# Tuning a minibinder against a PHD-type domain

The target is a PHD-type domain-containing protein from Spiruromorpha.

Target sequence: MLSCSNCNNVVHPDCAGLPEHVVKVAVNYRWNCIECKKCTICEKPDNEDAMMFCDRCDRGYHTFCVGLSSPPNGNWICSSFCADHSVIAMDNTCSA

Starting binder sequence: SMVFMELLELAHSVPGITSNDRRRLLYMVARFRKKVMRARSSREQKELMRKLLRMMRRVLENYSSRNIRELERIIYGFINN

Computed backbone of the complex, before any changes:
């Protein structure tokens, strides 16, 4: 169960469409429910058509606040909080 | 509401939908509901939510990321008018 830091409503992750690995990260910061989402960079909730969500932590970002012209197809991981070597690490692990 | 629950069930039942597309779809539904609830009578609210449900069913019968983007364009056009 997740609690919104803005409205204090409790949301079941399945209803919010959040996989468990995202929930594990979201409990560790001031998470906002889908009703209260705002951009992590500019802190504004407007320009909803440009809003996208980090596939690791579920923080919202405007495309234009992170230098993108449109939401990417597929997975996207934010650099502000989640670029800690989980997905965008530049390690080329050499499999023998 | 019952229509809102049907929208949630629909988003979760789509074969092959990516996690990102599902979250964006749910976000759009929430913003649409918020817009509708502020401005309309209870009867109008139900009619508009059912219209969204019909549009989502049509789009998600042939799910693709392109079709989601087109639906988003239409709905956000309404929300932001």

Every structure and binding outcome described here is computed rather than measured.

## Step 1: Binder positions 27, 30 and 69

In which direction do Tyr27→Glu, Ala30→Leu and Arg69→Lys push predicted binding? Sharply downward, so the starting design remains the current lead.

The binder's Tyr27, on helix 2, rests against the target's Ile34, Glu48, Met51 and Phe53, while Ala30 and Arg69 only graze the surface. The variant has no reliable bound structure. A plausible cause is putting a negative charge on a largely greasy patch beside an acid.

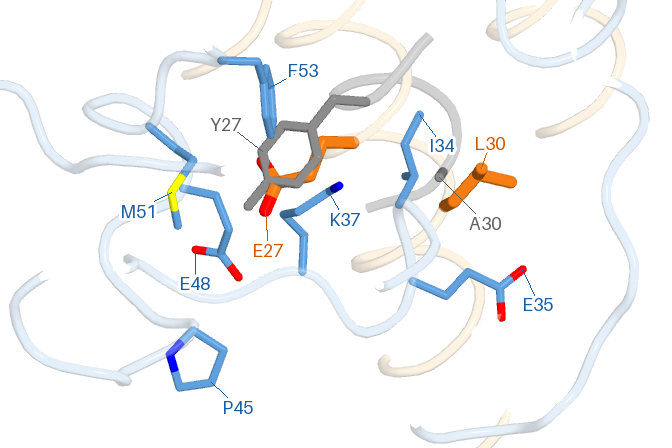
Tyr27→Glu and Ala30→Leu near target Ile34, Glu48, Met51 and Phe53, with old side chains gray, new ones orange and target residues blue. Each close-up shows one of several predicted models, with close polar atoms joined by dashes; the text counts only contacts that most of the models share.

## Step 2: Binder positions 23 and 26

Do Arg23→Glu and Leu26→Phe raise predicted binding? They don't; they lower it greatly.

Arg23, also on helix 2, forms salt bridges with the target's Asp55 and Asp58 and leans on its Leu18. Glutamate would probably be repelled there, and phenylalanine adds bulk where Leu26 only skims the target. No convincing complex emerges, and the pair is dropped.

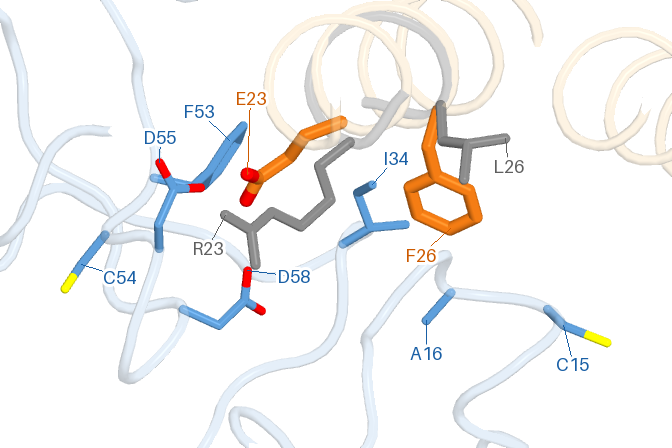
Arg23→Glu and Leu26→Phe, overlaid on the earlier pose, near target Ala16, Asp55 and Asp58.

## Step 3: Binder positions 23, 26 and 31

Relative to the current lead, would Arg23→Leu, Leu26→Tyr and Arg31→Leu be expected to raise or lower binding? Lower it, most likely, and by a lot.

Arg31 pairs with the target's Glu48, so both replaced arginines served acidic partners. Leucine cannot make their salt bridges, which may be why the placement becomes uncertain, although the larger ring at 26 could contribute. Nothing is kept.

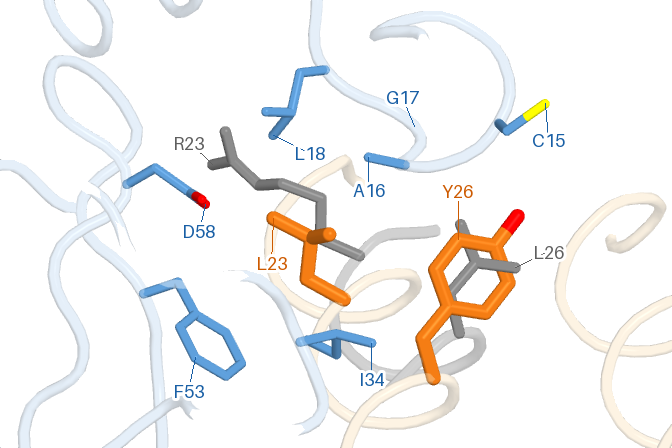
Arg23→Leu and Leu26→Tyr near target Ala16, Leu18 and Asp58.

## Step 4: Binder positions 20 and 76

Which way do Asn20→Asp and Tyr76→Phe move predicted binding? Far downward, and both are discarded.

Asn20 hydrogen-bonds to the backbone of the target's Gly74, and Tyr76, on helix 4, lies against its Glu48 and Asp49. Each mutation removes a hydrogen-bond donor, and aspartate adds charge near the target's Asp55. Either might explain the lack of a dependable pose.

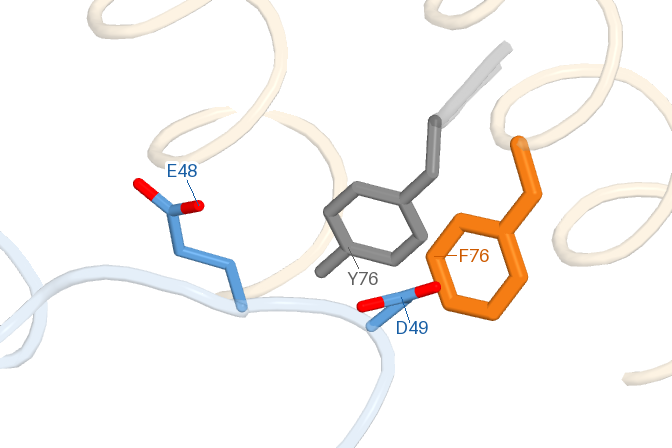
Tyr76→Phe beside target Glu48 and Asp49.

## Step 5: Binder positions 24 and 27

Do Arg24→Met and Tyr27→Ile improve predicted binding? They don't; it falls steeply, and the lead stands.

Arg24 lies along the target's Phe53 and Pro71, and Tyr27 shares that Phe53. Both replacements are hydrophobic, yet the binder finds no settled position. Perhaps this surface needs the flat shape of an aromatic ring or an arginine head.

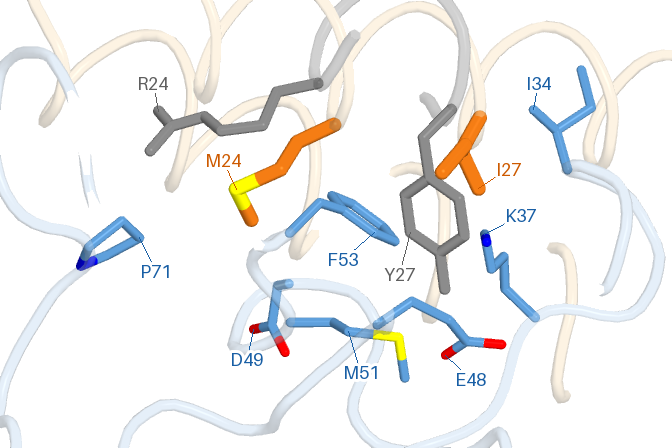
Tyr27→Ile and Arg24→Met near target Ile34, Met51, Phe53 and Pro71.

## Step 6: Binder positions 24 and 65

Would Arg24→Glu and Ser65→Thr be expected to raise or lower binding against the lead? Lower it severely, most likely.

Ser65 only brushes the target's Asn73, and threonine is a modest change. Suspicion therefore falls on replacing Arg24 with a shorter, negative side chain over the target's Phe53 and Pro71. No trustworthy complex is available to check this, and neither mutation stays.

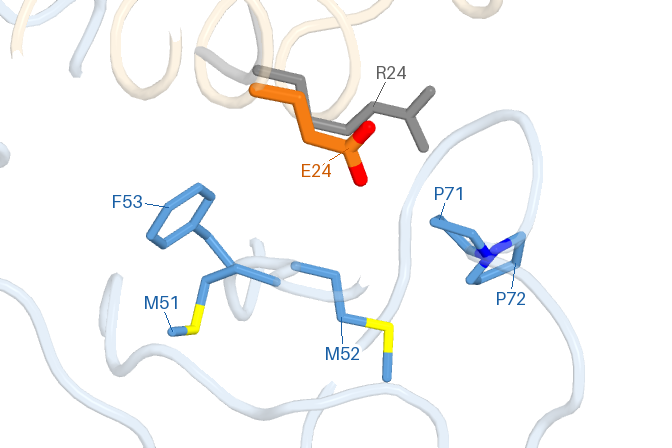
Arg24→Glu near target Phe53 and Pro71.

## Step 7: Binder positions 20 and 31

Where do Asn20→Asp and Arg31→Asn send predicted binding? A long way down, so the lead is unchanged.

Asn20's bond to the target's Gly74 and Arg31's salt bridge to its Glu48 give way to an unresolved interface. Both mutations make the binder less positive against an acidic surface. Asp20 has now appeared in two poor variants, though never alone.

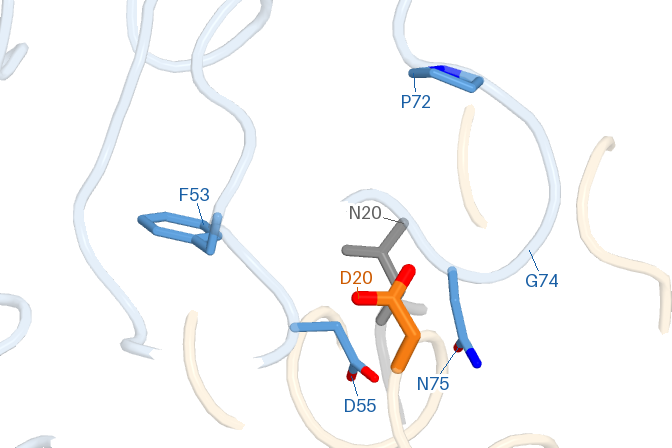
Asn20→Asp near target Phe53, Asp55 and Gly74.

## Step 8: Binder positions 19, 31 and 76

Do Ser19→Asn, Arg31→Gln and Tyr76→Arg raise predicted binding? They don't; they lower it, and are set aside.

Gln31 still touches the target's Glu48 but cannot form the salt bridge, and the binder's His12 loses its backbone hydrogen bond. In return, Asn19 bonds to the target's Asp55 and Arg76 pairs with its Asp49. The new polar contacts apparently fail to cover the losses.

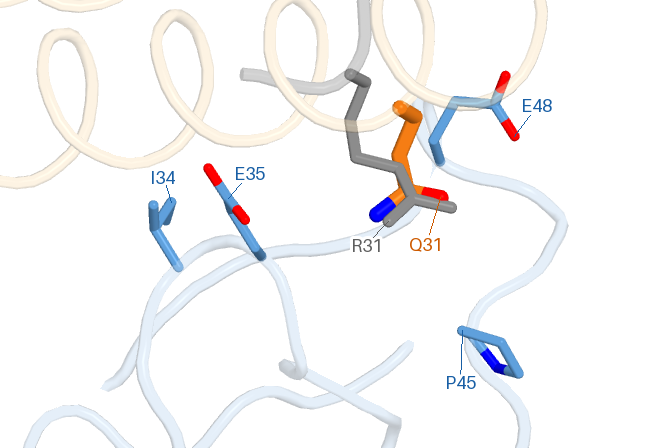
Arg31→Gln near target Pro45 and Glu48.

## Step 9: Binder positions 12 and 30

Compared with the lead, should His12→Arg and Ala30→Tyr raise or lower binding? Raise it, most likely, making this variant the current lead.

On helix 1, His12's hydrogen bond to the backbone of the target's Asp14 is exchanged for Arg12 resting on its Cys15. Tyr30 settles against the target's Ile34 and Glu35, which alanine scarcely reached. Covering more surface may be the benefit, though the mutations share the credit.

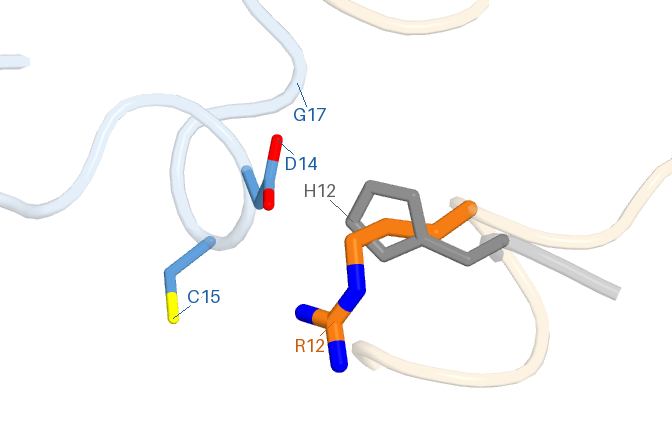
His12→Arg near target Asp14, Cys15 and Gly17.

## Step 10: Binder positions 12, 27 and 29

In which direction do Arg12→His, Tyr27→Phe and Val29→Ile push predicted binding? Nowhere much; it stays put, and so does the lead.

Phe27 covers the same target patch as tyrosine, suggesting that the ring matters more than the hydroxyl. His12 keeps contact with the target's Cys15 and bonds to its backbone, so arginine seems dispensable there. Position 29 has no lasting contact either way.

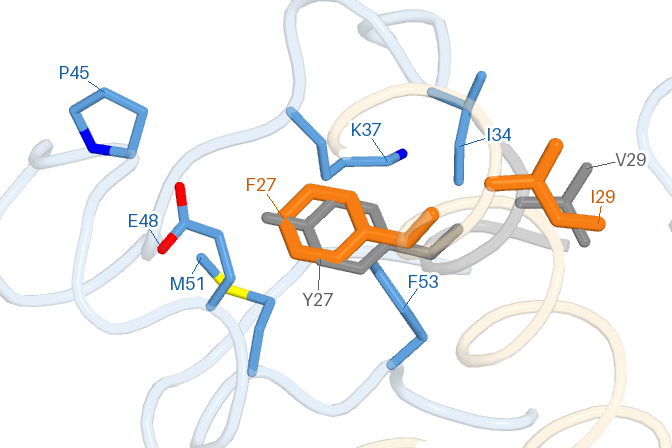
Tyr27→Phe and Val29→Ile, shown with target Ile34, Glu48, Met51 and Phe53.

## Step 11: Binder positions 23 and 31

Do Arg23→Asp and Arg31→Glu strengthen predicted binding? They don't; they weaken it drastically and are rejected.

In the lead, Arg23 pairs with the target's Asp58 and bonds to its Ala16 backbone, while Arg31 pairs with its Glu48. Reversing both charges sets acid against acid, a likely reason that no credible pose remains.

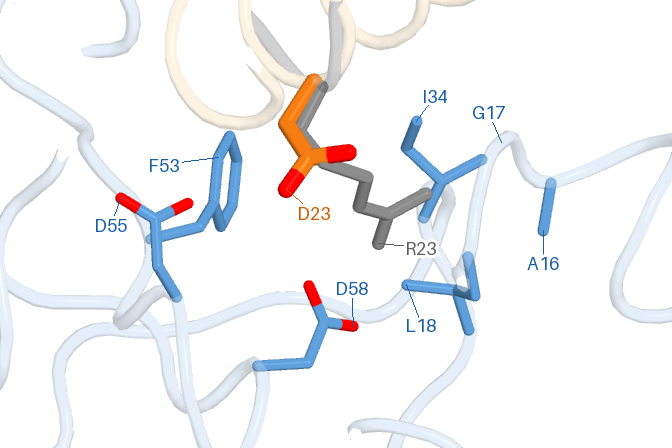
Arg23→Asp, overlaid on the earlier pose, near target Ala16, Asp55 and Asp58.

## Step 12: Binder positions 22 and 37

Would Arg22→Met and Met37→Arg be expected to raise or lower binding relative to the lead? Raise it substantially, most likely, and both are carried forward.

Met22 touches the target's Gly17 less than arginine did, and position 37 has no stable contact before or after. Nearby, the binder's Ser19 gains a bond to the Gly17 backbone, and Asn20 engages the target's Phe53 backbone and Asp55. On helix 4, Arg69 and Tyr76 lose contacts. Helix 2 may seat better, but the contacts do not clearly explain so large a gain.

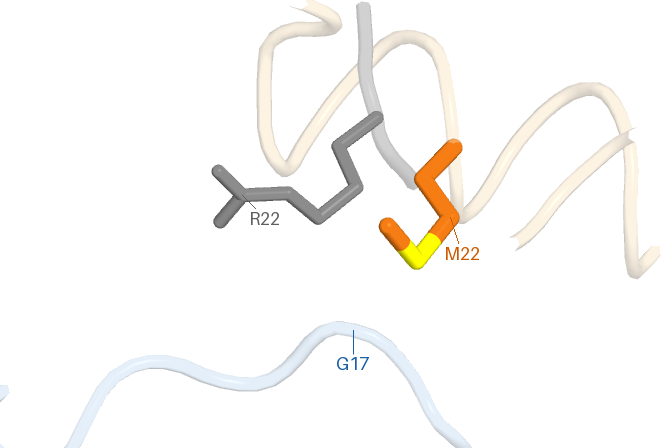
Arg22→Met beside target Gly17.

## Step 13: Binder positions 6 and 9

Which way do Glu6→Arg and Glu9→Arg shift predicted binding? Neither way; it holds about level, and the lead is retained.

Both sit on helix 1 without consistently touching the target. Added positive charge seems to do little when it has no partner within reach.

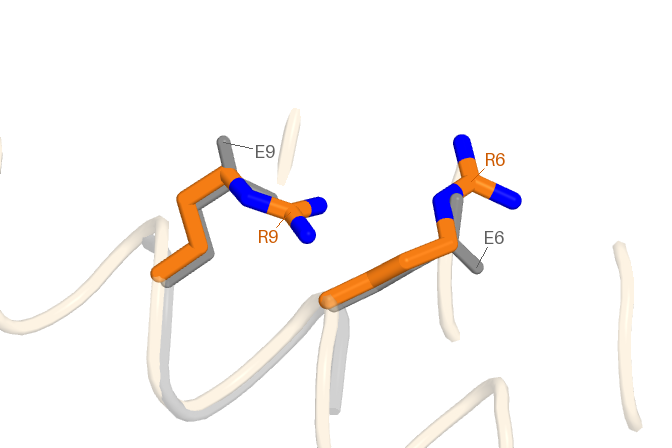
Glu6→Arg and Glu9→Arg, with no target residue close enough to draw.

## Step 14: Binder positions 5 and 18

Do Met5→Pro and Thr18→Met raise predicted binding? They don't; they lower it, and the pair is not adopted.

Met18, in a loop, reaches the target's Gly74, which threonine did not. However, the binder's Met2 and Val3 now meet the target's Cys15 and Ala16, while Arg12 loses Cys15 and Ser19 loses its backbone bond. Proline disrupts helices, so Pro5 may be disturbing helix 1 without touching the target itself.

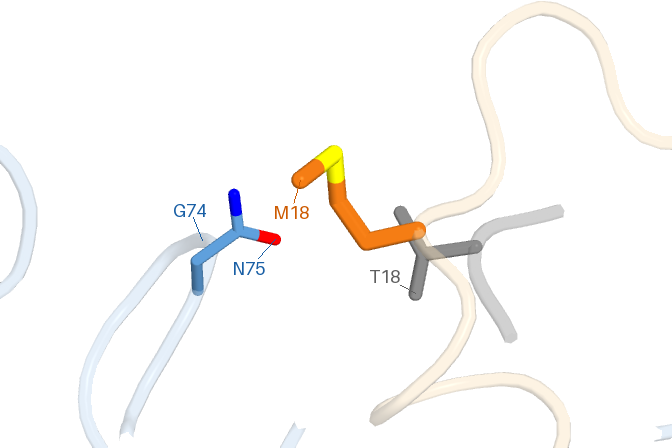
Thr18→Met near target Gly74 and Asn75.

## Step 15: Binder positions 27, 31 and 35

Against the lead, should Tyr27→Asp, Arg31→Trp and Lys35→Arg raise or lower binding? Lower it heavily, most likely, leaving the lead in place.

Tyr27 fills its patch and bonds to the target's Pro45 backbone, Arg31 pairs with its Asp46 and Glu48, and Lys35 also pairs with Glu48. Arg35 preserves the charge, so losing the ring at 27 and the charge at 31 more plausibly explains why no firm pose is found.

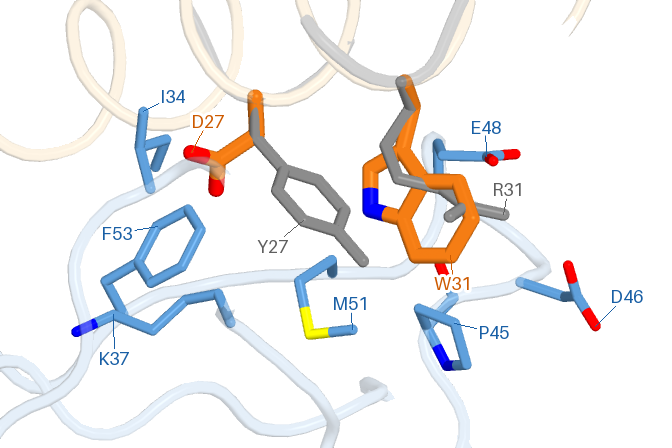
Tyr27→Asp and Arg31→Trp, overlaid on the earlier pose, near target Asp46, Glu48, Met51 and Phe53.

## Step 16: Binder positions 20 and 31

Where do Asn20→Met and Arg31→Tyr take predicted binding? Steeply downward, and neither is kept.

Both new side chains find partners: Met20 lies against the target's Met52 and Phe53, and Tyr31 against its Pro45, Asp46 and Glu48. Gone are Asn20's backbone hydrogen bond and Arg31's salt bridges. Simple contact appears to be a poor substitute for those polar interactions.

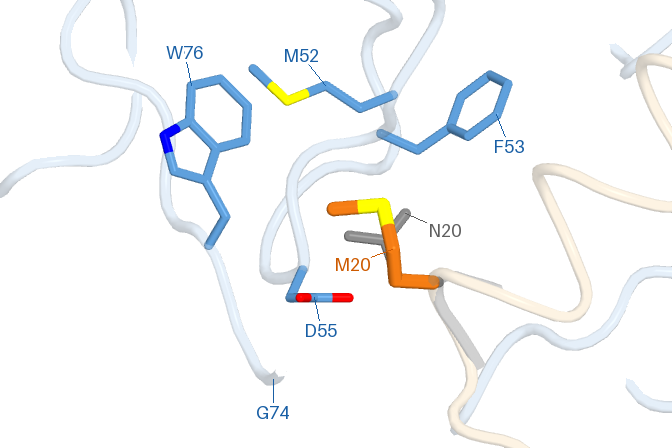
Asn20→Met near target Met52, Phe53 and Asp55.

## Step 17: Binder positions 9, 18 and 67

Do Glu9→Arg, Thr18→Met and Asn67→Thr raise predicted binding? They do, and all three enter the current lead.

Met18 again reaches the target's Gly74, while positions 9 and 67 stay clear of the interface. Ser19's backbone bond disappears as in step 14, but Arg12 keeps its contacts. This strengthens the suspicion against Pro5, although it does not establish Met18 as the source of the gain.

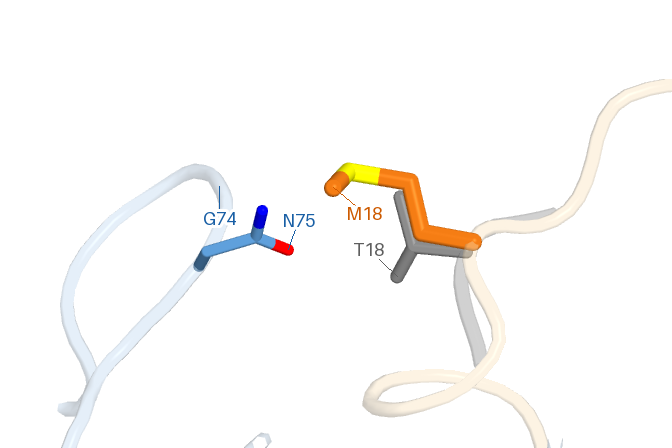
Thr18→Met beside target Gly74 and Asn75.

## Step 18: Binder positions 24, 31 and 32

Relative to the lead, would Arg24→Asp, Arg31→His and Phe32→Tyr be expected to raise or lower binding? Lower it greatly, most likely, so the lead holds.

Arg24 covers the target's Phe53 and Pro71, while Arg31 and Phe32 meet its Glu48. Aspartate is short and negative, and histidine is mostly uncharged. Losing both arginines probably matters more than the added hydroxyl at 32, but the complex is too uncertain to tell.

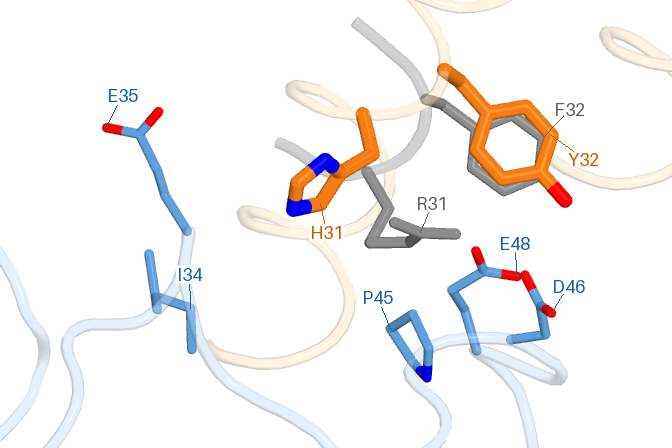
Arg31→His and Phe32→Tyr, overlaid on the earlier pose, near target Pro45, Asp46 and Glu48.

## Step 19: Binder positions 32 and 55

In which direction do Phe32→Thr and Met55→Arg push predicted binding? Downward, and both are left out.

On helix 3, Arg55 keeps methionine's contact with the target's Glu48 and Asp49 and adds salt bridges to both. Thr32, however, loses phenylalanine's contact with Glu48. The new charge pairs may not repay the missing ring, or replacing two hydrophobic residues may loosen the binder's fold.

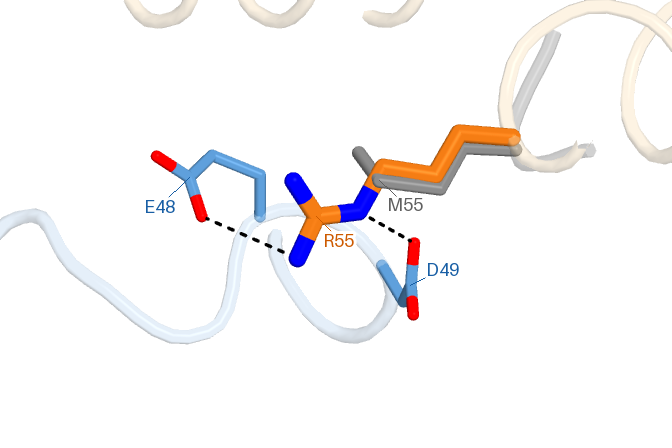
Met55→Arg beside target Glu48 and Asp49.

## What this target wants from a binder

The best design comes from step 17 and is predicted to bind far better than the start, with a confidently modelled interface. It carries Glu9→Arg, His12→Arg, Thr18→Met, Arg22→Met, Ala30→Tyr, Met37→Arg and Asn67→Thr.

Final binder sequence: SMVFMELLRLARSVPGIMSNDMRRLLYMVYRFRKKVRRARSSREQKELMRKLLRMMRRVLENYSSRTIRELERIIYGFINN

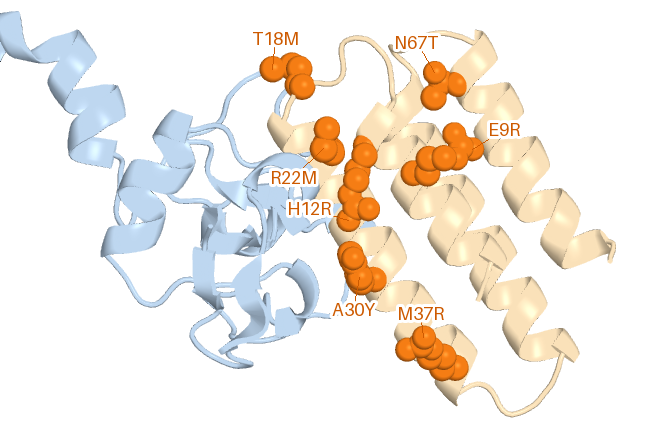
The final complex, with the target pale blue, the binder pale orange and side chains that differ from the start as orange spheres.

The predictions favor an interface carried by the binder's helix 2. They favor Arg23 facing the target's Asp55 and Asp58, Arg31 facing its Glu48, and Arg24 lying over its Phe53 and Pro71. Position 27 suits tyrosine or phenylalanine against the target's Ile34, Met51 and Phe53, and position 20 suits asparagine, which can donate hydrogen bonds.

Around that center, the favored design has Tyr30 on the target's Ile34 and Glu35, Met18 on its Gly74, and Phe32 and Met55 by its Glu48. Met22 and Arg37 are worth keeping together, though their role is unclear.

The predictions disfavor acids at binder positions 20, 23, 24, 27 and 31, neutral replacements for the central arginines, and probably proline in helix 1. Because mutations always came in groups, each single-position preference remains an inference.